Our target was a YCII-related domain-containing protein from Croceibacterium, or possibly just one domain of it, and our starting design was a minibinder of 66 residues.

The target's sequence: MTKNFVAMVERTEKWDRTKDAFEQEGFAEHAAYMGELERSGMIAMAGLLAESELILFVMRANDIEEVRKAFAADPMQQSGLARLIRLEEAHFRIGAPQRMGG

The starting design: MEVEMSPRLEKAAKASGADRLFLRPGGRLEAVLDDGHVRIAQVTASLSMSPEEIDAAILDYFRNGV

Computed backbone of the complex, before any changes:
């Protein structure tokens, strides 16, 4: 049964603050990987939190370990540029995620 | 409206796999990706802004990308 999860990702000290996101080492590989998750419907929504600059993901999967493994496989988490810092199941009362797996 | 991209915006879009960008009312950005998938995003731009202001707002979106 598909469930909803909220994840928070932070940029680590290895992130080059003198460069834009698309200029970070490995960005193209990261973008391609995230695109795979988007097309499969696993990522329903993602974006930057304006004040904290954490990256919010709304994910759809059968269990929390599928989501944890997906973030662990992100090239930017493998290289240490990004780190998953929070992951938990969410029950959306309003605004149910619309991203469906292909 | 199809967005006319500056060289830097074009670089940012290409790095993210986007071929063409369209700006719709309400700040809806439609990015046509290399495989034909259309990614829907929200940007802080409007159709009433100058081309330079639109470019800057969309570039900001890419600068803050995932």
């Amino acid at each position: 049964m598909t469930k909803n999860f909220v994840a928070m990702v932070e940029r680590t000290e290895k992130w080059d603050r003198t460069k834009d996101a698309f200029e970070q080492e490995g960005f193209a590989e990261h973008a391609a990987y995230m695109g795979e998750l988007e097309r499969s419907g696993m990522i329903a929504m993602a974006g930057l939190l304006a004040e904290s600059e954490l990256i919010l993901f709304v994910m759809r999967a059968n269990d929390i370990e599928e989501v944890r493994k997906a973030f662990a496989a992100d090239p930017m988490q493998q290289s240490g540029l990004a780190r998953l810092i929070r992951l938990e199941e969410a029950h959306f009362r309003i605004g149910a995620p619309q991203r469906m797996g292909g | 409206m199809e967005v006319e991209m500056s060289p830097r915006l074009e670089k940012a879009a290409k790095a993210s796999g986007a071929d063409r960008l369209f700006l719709r009312p309400g700040g809806r950005l439609e990015a046509v990706l290399d495989d034909g998938h259309v990614r829907i995003a929200q940007v802080t731009a409007s159709l009433s802004m100058s081309p330079e202001e639109i470019d800057a707002a969309i570039l900001d979106y890419f600068r803050n990308g995932v």

Every structure you will meet was computer-generated, and every effect on binding was predicted from those models rather than measured.

So how did the starting design sit? Its first helix lay against a helical stretch of the target. Binder R8 formed salt bridges with target D20 and E23, and binder K11 also paired with E23. Binder R8 and A12 rested on target F22, and binder A15 on target F27.

From the second helix, binder L59 also leaned on target F22, while binder R63 paired with target D20 and made a backbone hydrogen bond with target A21. At the end of the chain, binder N64 and V66 reached the target's strands at L48 and I55, respectively.

Finally, binder D35, H37 and R39, on a loop and the third strand, gathered around target E38 and R39. Notice that each chain had an R39. In each round, one or two changes were made to the working design, meaning the best so far, and the result was compared with it.

## Round 1: R8->N + F62->W

The binder bearing R8->N + F62->W was predicted to fall far short of the working design. Binder R8, in the first helix, had paired with target D20 and E23 and lain against F22. Binder F62, in the second helix, had only grazed target A21 and F22.

The variant could not be placed reliably, so there were no new contacts to inspect. Asparagine lacks arginine's charge and reach, and tryptophan needs more room than phenylalanine. Either could have been the trouble, and neither was kept.

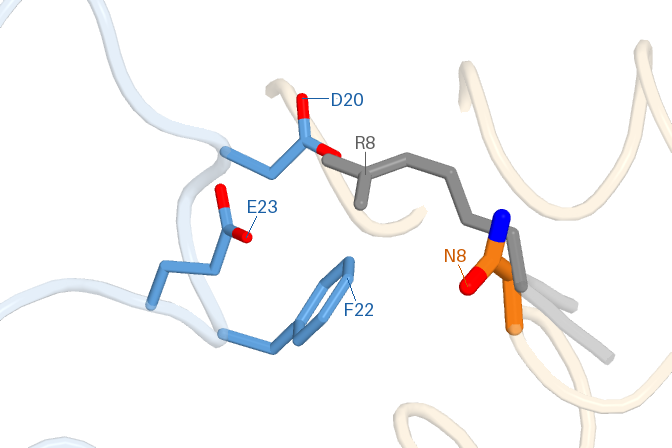
Binder R8->N beside target D20, F22 and E23, with the old side chain in gray, the new one in orange and the target's residues in blue. These views use one predicted model apiece and draw its polar contacts as dashes; some don't hold up in repeat predictions, and the text doesn't count them.

## Round 2: G65->E

The G65->E variant's predicted affinity for the target decreased. Binder G65, in the closing loop, had lightly brushed target R11 and A21. The glutamate settled against target F27, while binder D35 stopped resting on target R39. An aromatic ring offers little to a negative charge, and the loop may also have needed glycine's flexibility. The glycine stayed.

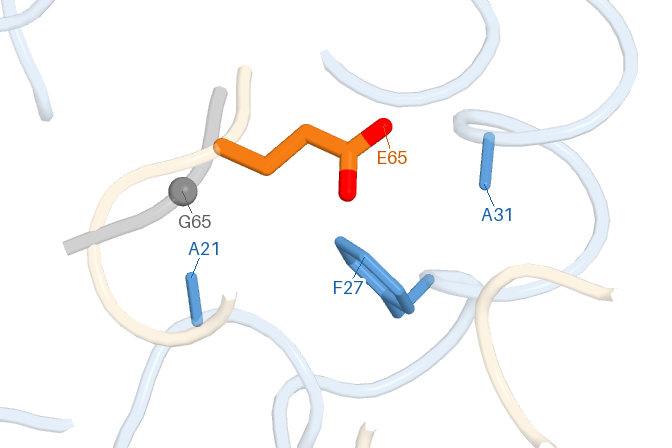
Binder G65->E with target A21, F27 and A31.

## Round 3: R63->H

The modeled complex suggested that R63->H loosened binding relative to the working design. From the second helix, binder R63 had lain along target D20, paired with its charge and bonded to the backbone of target A21. With histidine, no dependable pose emerged. Histidine is shorter and mostly uncharged, so it probably could not sustain the salt bridge, and R63 was retained.

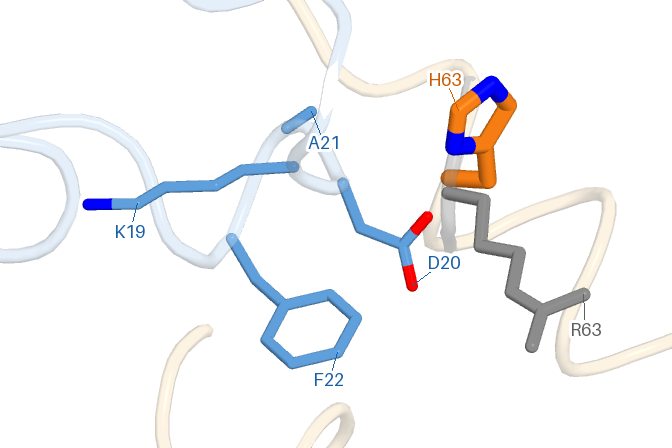
Binder R63->H with target K19, D20, A21 and F22.

## Round 4: S16->Y

S16->Y was likely detrimental to binding, according to the prediction. Binder S16, on the first helix, had made only glancing contact with target F27 and A31. The tyrosine variant's position on the target was uncertain. Perhaps a large ring could not fit where the small serine had sat. The change was dropped.

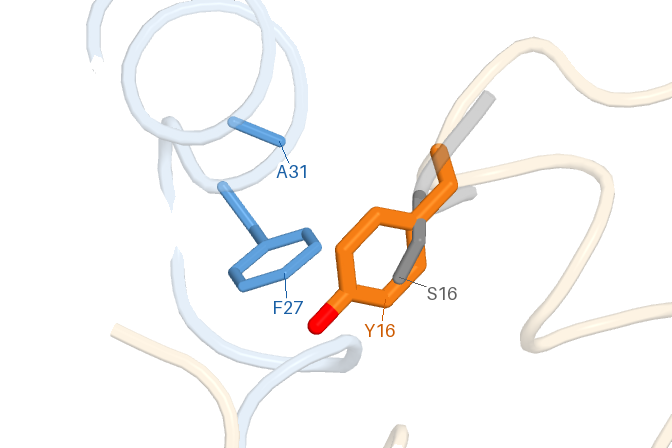
Binder S16->Y with target F27 and A31.

## Round 5: R39->W + F62->H

Were R39->W + F62->H adopted, the target would be held far more weakly, the model indicated. Binder R39, on the third strand, had rested on target E38 and formed a salt bridge with it, whereas binder F62 had hardly reached target A21 and F22.

Again, no trustworthy arrangement was found. Losing the positive charge opposite E38 was a plausible cause, but the histidine came in at the same time and could have shared the blame. Both changes were discarded.

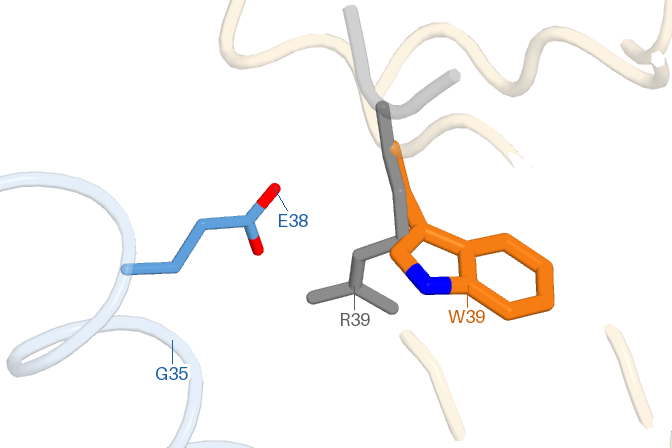
Binder R39->W with target G35 and E38, the variant laid onto the earlier design's pose.

## Round 6: H37->Y

The binder bearing H37->Y outperformed the working design in the prediction. On the third strand, binder H37 had hydrogen-bonded to target E38 and lain against target E38 and R39. Tyrosine preserved all of that. Its larger ring may have covered those long side chains better while still offering a hydrogen-bond donor.

There were apparent costs: binder D35 no longer rested on target R39, and the two R39 residues brought their like charges close together. Even so, Y37 entered the working design.

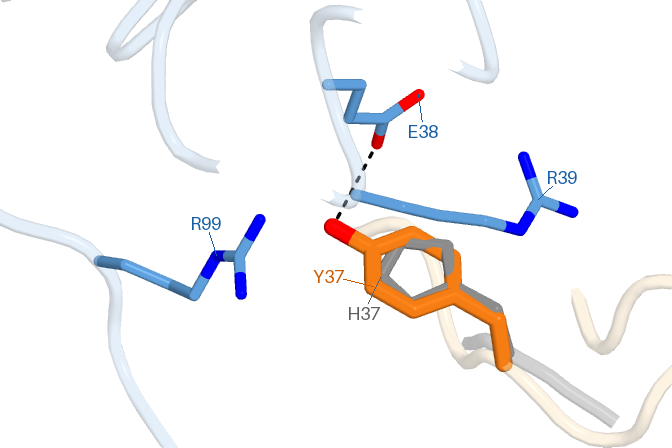
Binder H37->Y with target E38, R39 and R99.

## Round 7: S16->I

The computed affinity of the S16->I variant fell. Where the serine in the binder's first helix had just skimmed target F27, isoleucine pressed against it. That looked like sensible hydrophobic packing, so the contacts did not explain the loss. Taken with the tyrosine result, it suggested that this position preferred a small side chain, and S16 remained.

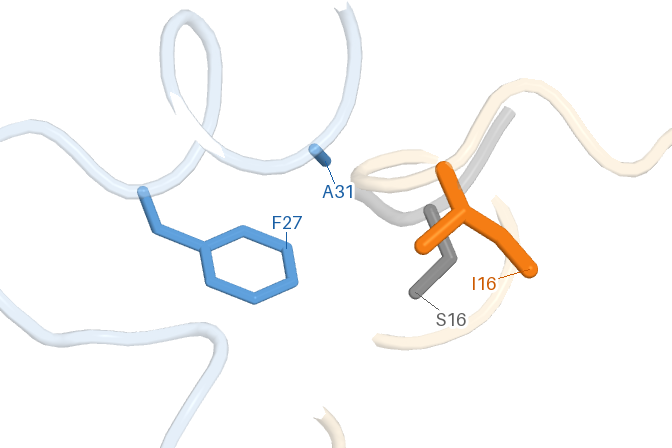
Binder S16->I with target F27 and A31.

## Round 8: L59->Y

The modeled complex suggested that L59->Y left binding about the same. Like the leucine, the tyrosine in the binder's second helix lay on target F22, and it added a hydrogen bond to target D20. Binder V66 also gained a backbone hydrogen bond to target H30 and contact with target G47.

But binder R8 lost its hold on target D20, F22 and E23. The gains and losses seem to have cancelled, and the working design kept L59.

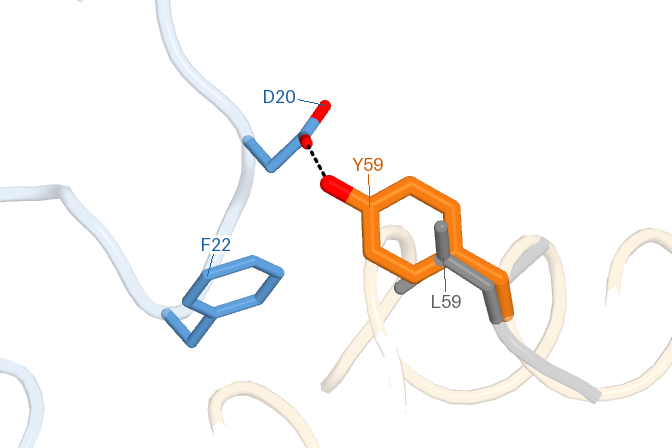
Binder L59->Y with target D20 and F22.

## Round 9: R39->Y

R39->Y was predicted to be severely detrimental to binding. Binder R39 had lain against target E38 in a salt bridge, and the tyrosine scarcely reached that glutamate. Its neighbor on the strand, binder Y37, lost its hydrogen bond and packing with E38 too.

Relieving the repulsion from target R39 did not compensate, nor did new contacts from binder V66 to target H30 and G47. With this position changed alone, we could infer that the long, positive side chain anchored this patch. That also fitted round 5, and the arginine stayed.

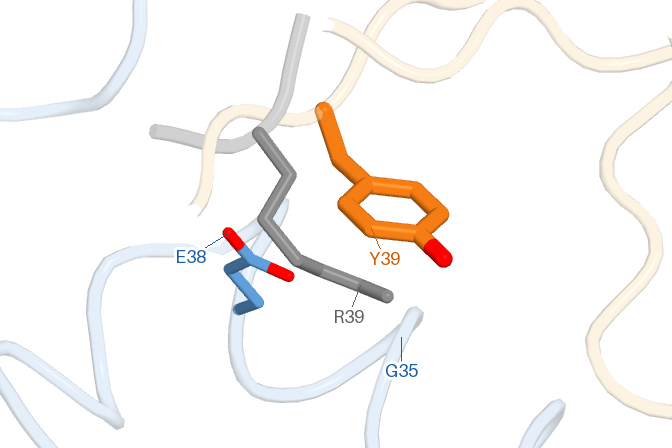
Binder R39->Y with target G35 and E38.

## Round 10: A12->V

With A12->V, the target was expected to be held more weakly. Both alanine and valine rested on target F22, but the damage appeared nearby in the first helix. Binder R8 lost contact with target F22 and its salt bridge to E23, and binder A15 came off target F27. The branched valine probably wedged the helix away from the surface, so A12 was kept.

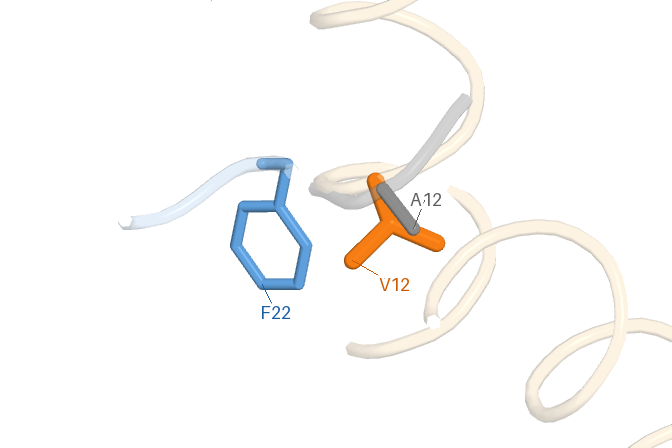
Binder A12->V with target F22.

## Round 11: N64->M

The binder bearing N64->M came out ahead of the working design in the calculation. At the end of the second helix, binder N64 had placed a polar amide against target L48. Methionine kept that contact with a flexible, nonpolar side chain, presumably a better partner for leucine.

A backbone hydrogen bond also appeared between this position and target R11, and binder V66 came to rest on target G47. The whole tail seems to have seated better, and M64 was carried forward alongside Y37.

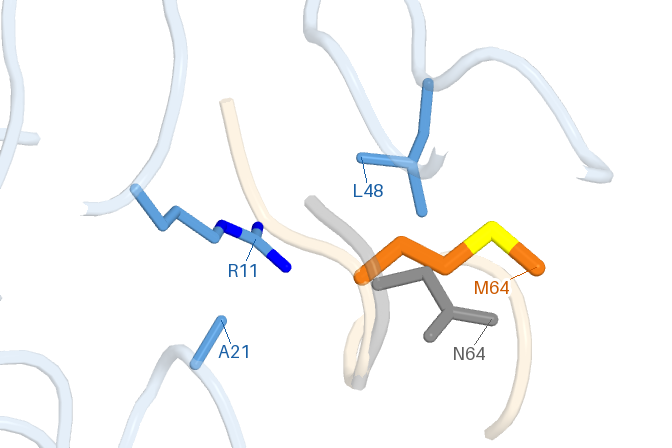
Binder N64->M with target R11, A21 and L48.

## Round 12: G65->A

The G65->A variant's modeled affinity declined. The binder's loop glycine had hovered near target R11, A21 and F27. Alanine made firmer contact with A21 and F27, and binder A15 gained contact with target F22.

Added contacts alone could not account for a loss. As with glutamate, any side chain here may have crowded the loop or restricted its backbone. The working design kept G65.

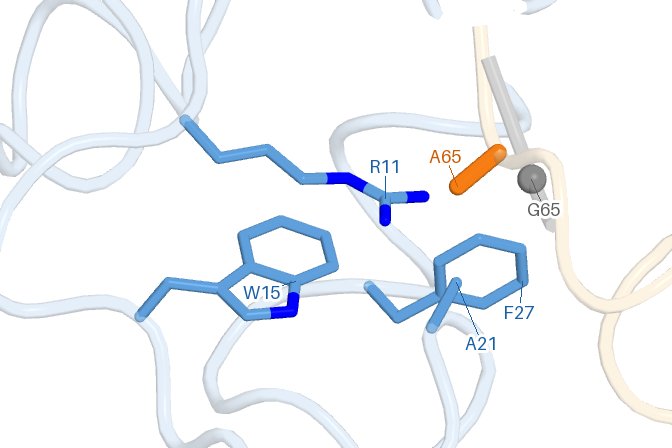
Binder G65->A with target R11, W15, A21 and F27.

## Round 13: I58->V

The modeled complex suggested that I58->V tightened binding. Neither isoleucine nor valine at this position in the binder's second helix made any lasting contact with the target, so the interface offered no explanation. Removing a methyl group might have adjusted the binder's internal packing, but that was conjecture. V58 joined the working design.

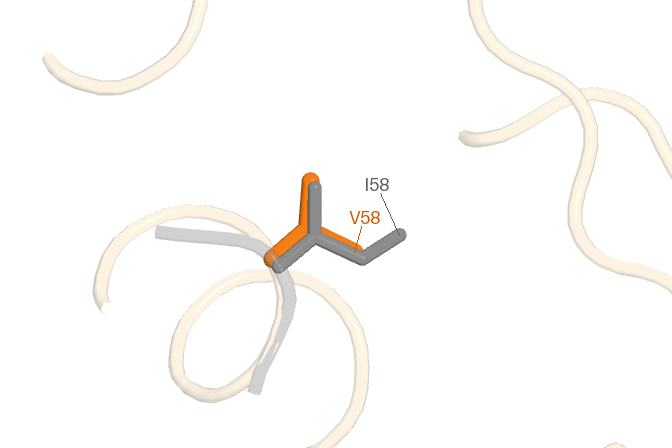
Binder I58->V, with no target residue close enough to be drawn.

## Round 14: I40->R

I40->R was likely neutral for binding, by the model's estimate. Binder I40, on the third strand, had only brushed the target's tail at M100, G101 and G102. Arginine reached far enough to lie on G101, but it found no salt bridge, and touching a presumably mobile tail may have been worth little. The change was not adopted.

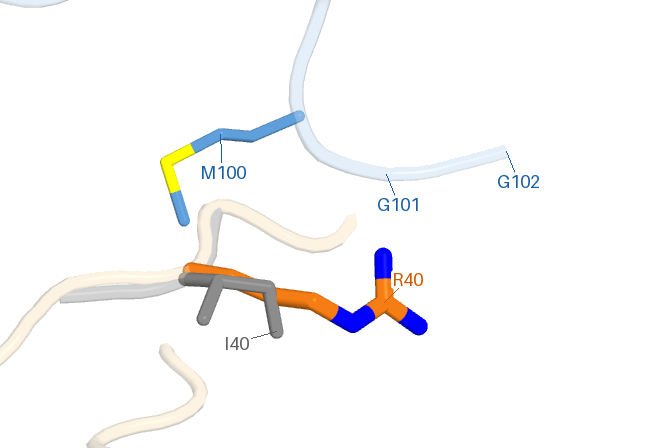
Binder I40->R with target M100, G101 and G102.

## Round 15: G65->A

Were G65->A adopted now, with V58 in place, the predicted hold on the target would again be weaker. Binder G65 had made faint contact with target R11, A21, F27 and H30, and the alanine settled on F27. The repeated loss strengthened the inference that this loop needed glycine's small size or backbone freedom, and G65 stayed.

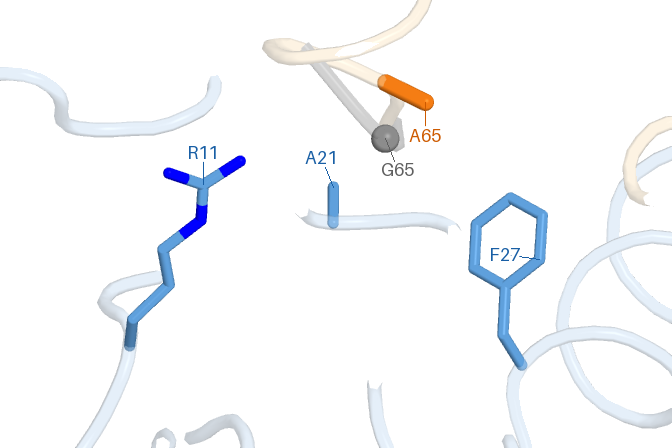
Binder G65->A with target R11, A21 and F27.

## Round 16: A15->P

The binder bearing A15->P was computed to underperform the working design. Alanine had rested on target F27, and proline touched both F22 and F27. However, binder R8 and K11 came away from target F22, and R8 lost its salt bridge with target E23.

Proline cannot donate the backbone hydrogen bond that a helix normally uses, so it probably distorted the first helix. It was not kept.

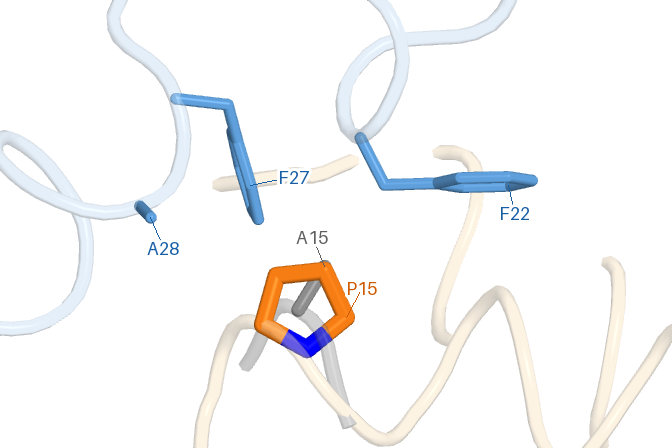
Binder A15->P with target F22, F27 and A28.

## Round 17: A15->V + L33->F

The A15->V + L33->F variant's predicted affinity increased. In the first helix, binder V15 kept alanine's contact with target F27 and extended it to A28. On the second strand, binder F33 only grazed target R39, just as the leucine had.

Binder K11 lost its contact with target F22 and its salt bridge with E23, while the like charges of the two R39 residues were no longer close. Broader nonpolar packing and reduced repulsion could both have helped, but neither change was tested alone. They were carried forward together.

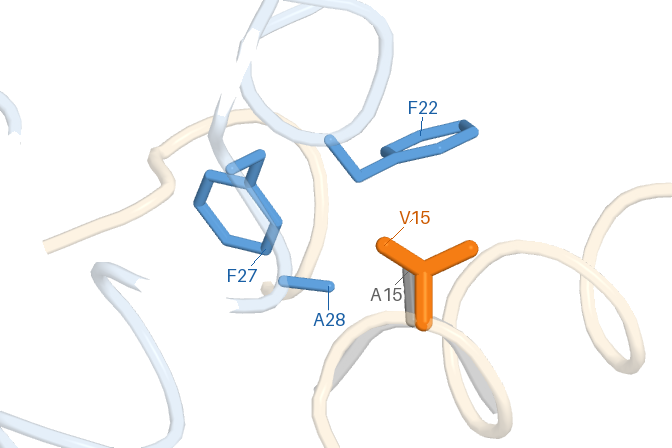
Binder A15->V with target F22, F27 and A28.

## What this target wanted

That last variant was the best overall. It carried A15->V + L33->F + H37->Y + I58->V + N64->M, was predicted to bind far better than the starting design, and had a confidently modeled interface.

The final sequence: MEVEMSPRLEKAAKVSGADRLFLRPGGRLEAVFDDGYVRIAQVTASLSMSPEEIDAAVLDYFRMGV

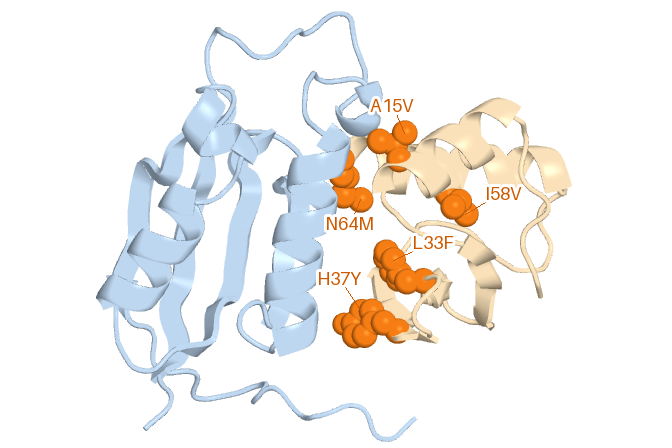
The whole final complex, with the target in pale blue, the binder in pale orange and the side chains that differ from the start as orange spheres.

What should you take away? The predictions favored long, positive side chains facing the target's acidic residues: binder R8 at D20 and E23, R63 at D20, and R39 at E38. The case was clearest for binder R39 and R63, which were each changed alone. Beside binder R39, they favored an aromatic hydrogen-bond donor, Y37, while binder D35 paired with target R39.

They also favored closely fitted nonpolar surfaces. Target F22 took a small A12 and a larger L59 from the binder, and target F27 and A28 accommodated V15. Binder M64 covered target L48, and binder V66 lay across target A46, G47, I55 and F57. Backbone hydrogen bonds to target R11 and H30 held that tail in place.

The predictions argued against replacing those arginines, enlarging binder A12 or S16, putting proline at binder position 15, or giving binder G65 a side chain. An extra contact often brought no predicted benefit, particularly when it came at the expense of the existing salt bridges.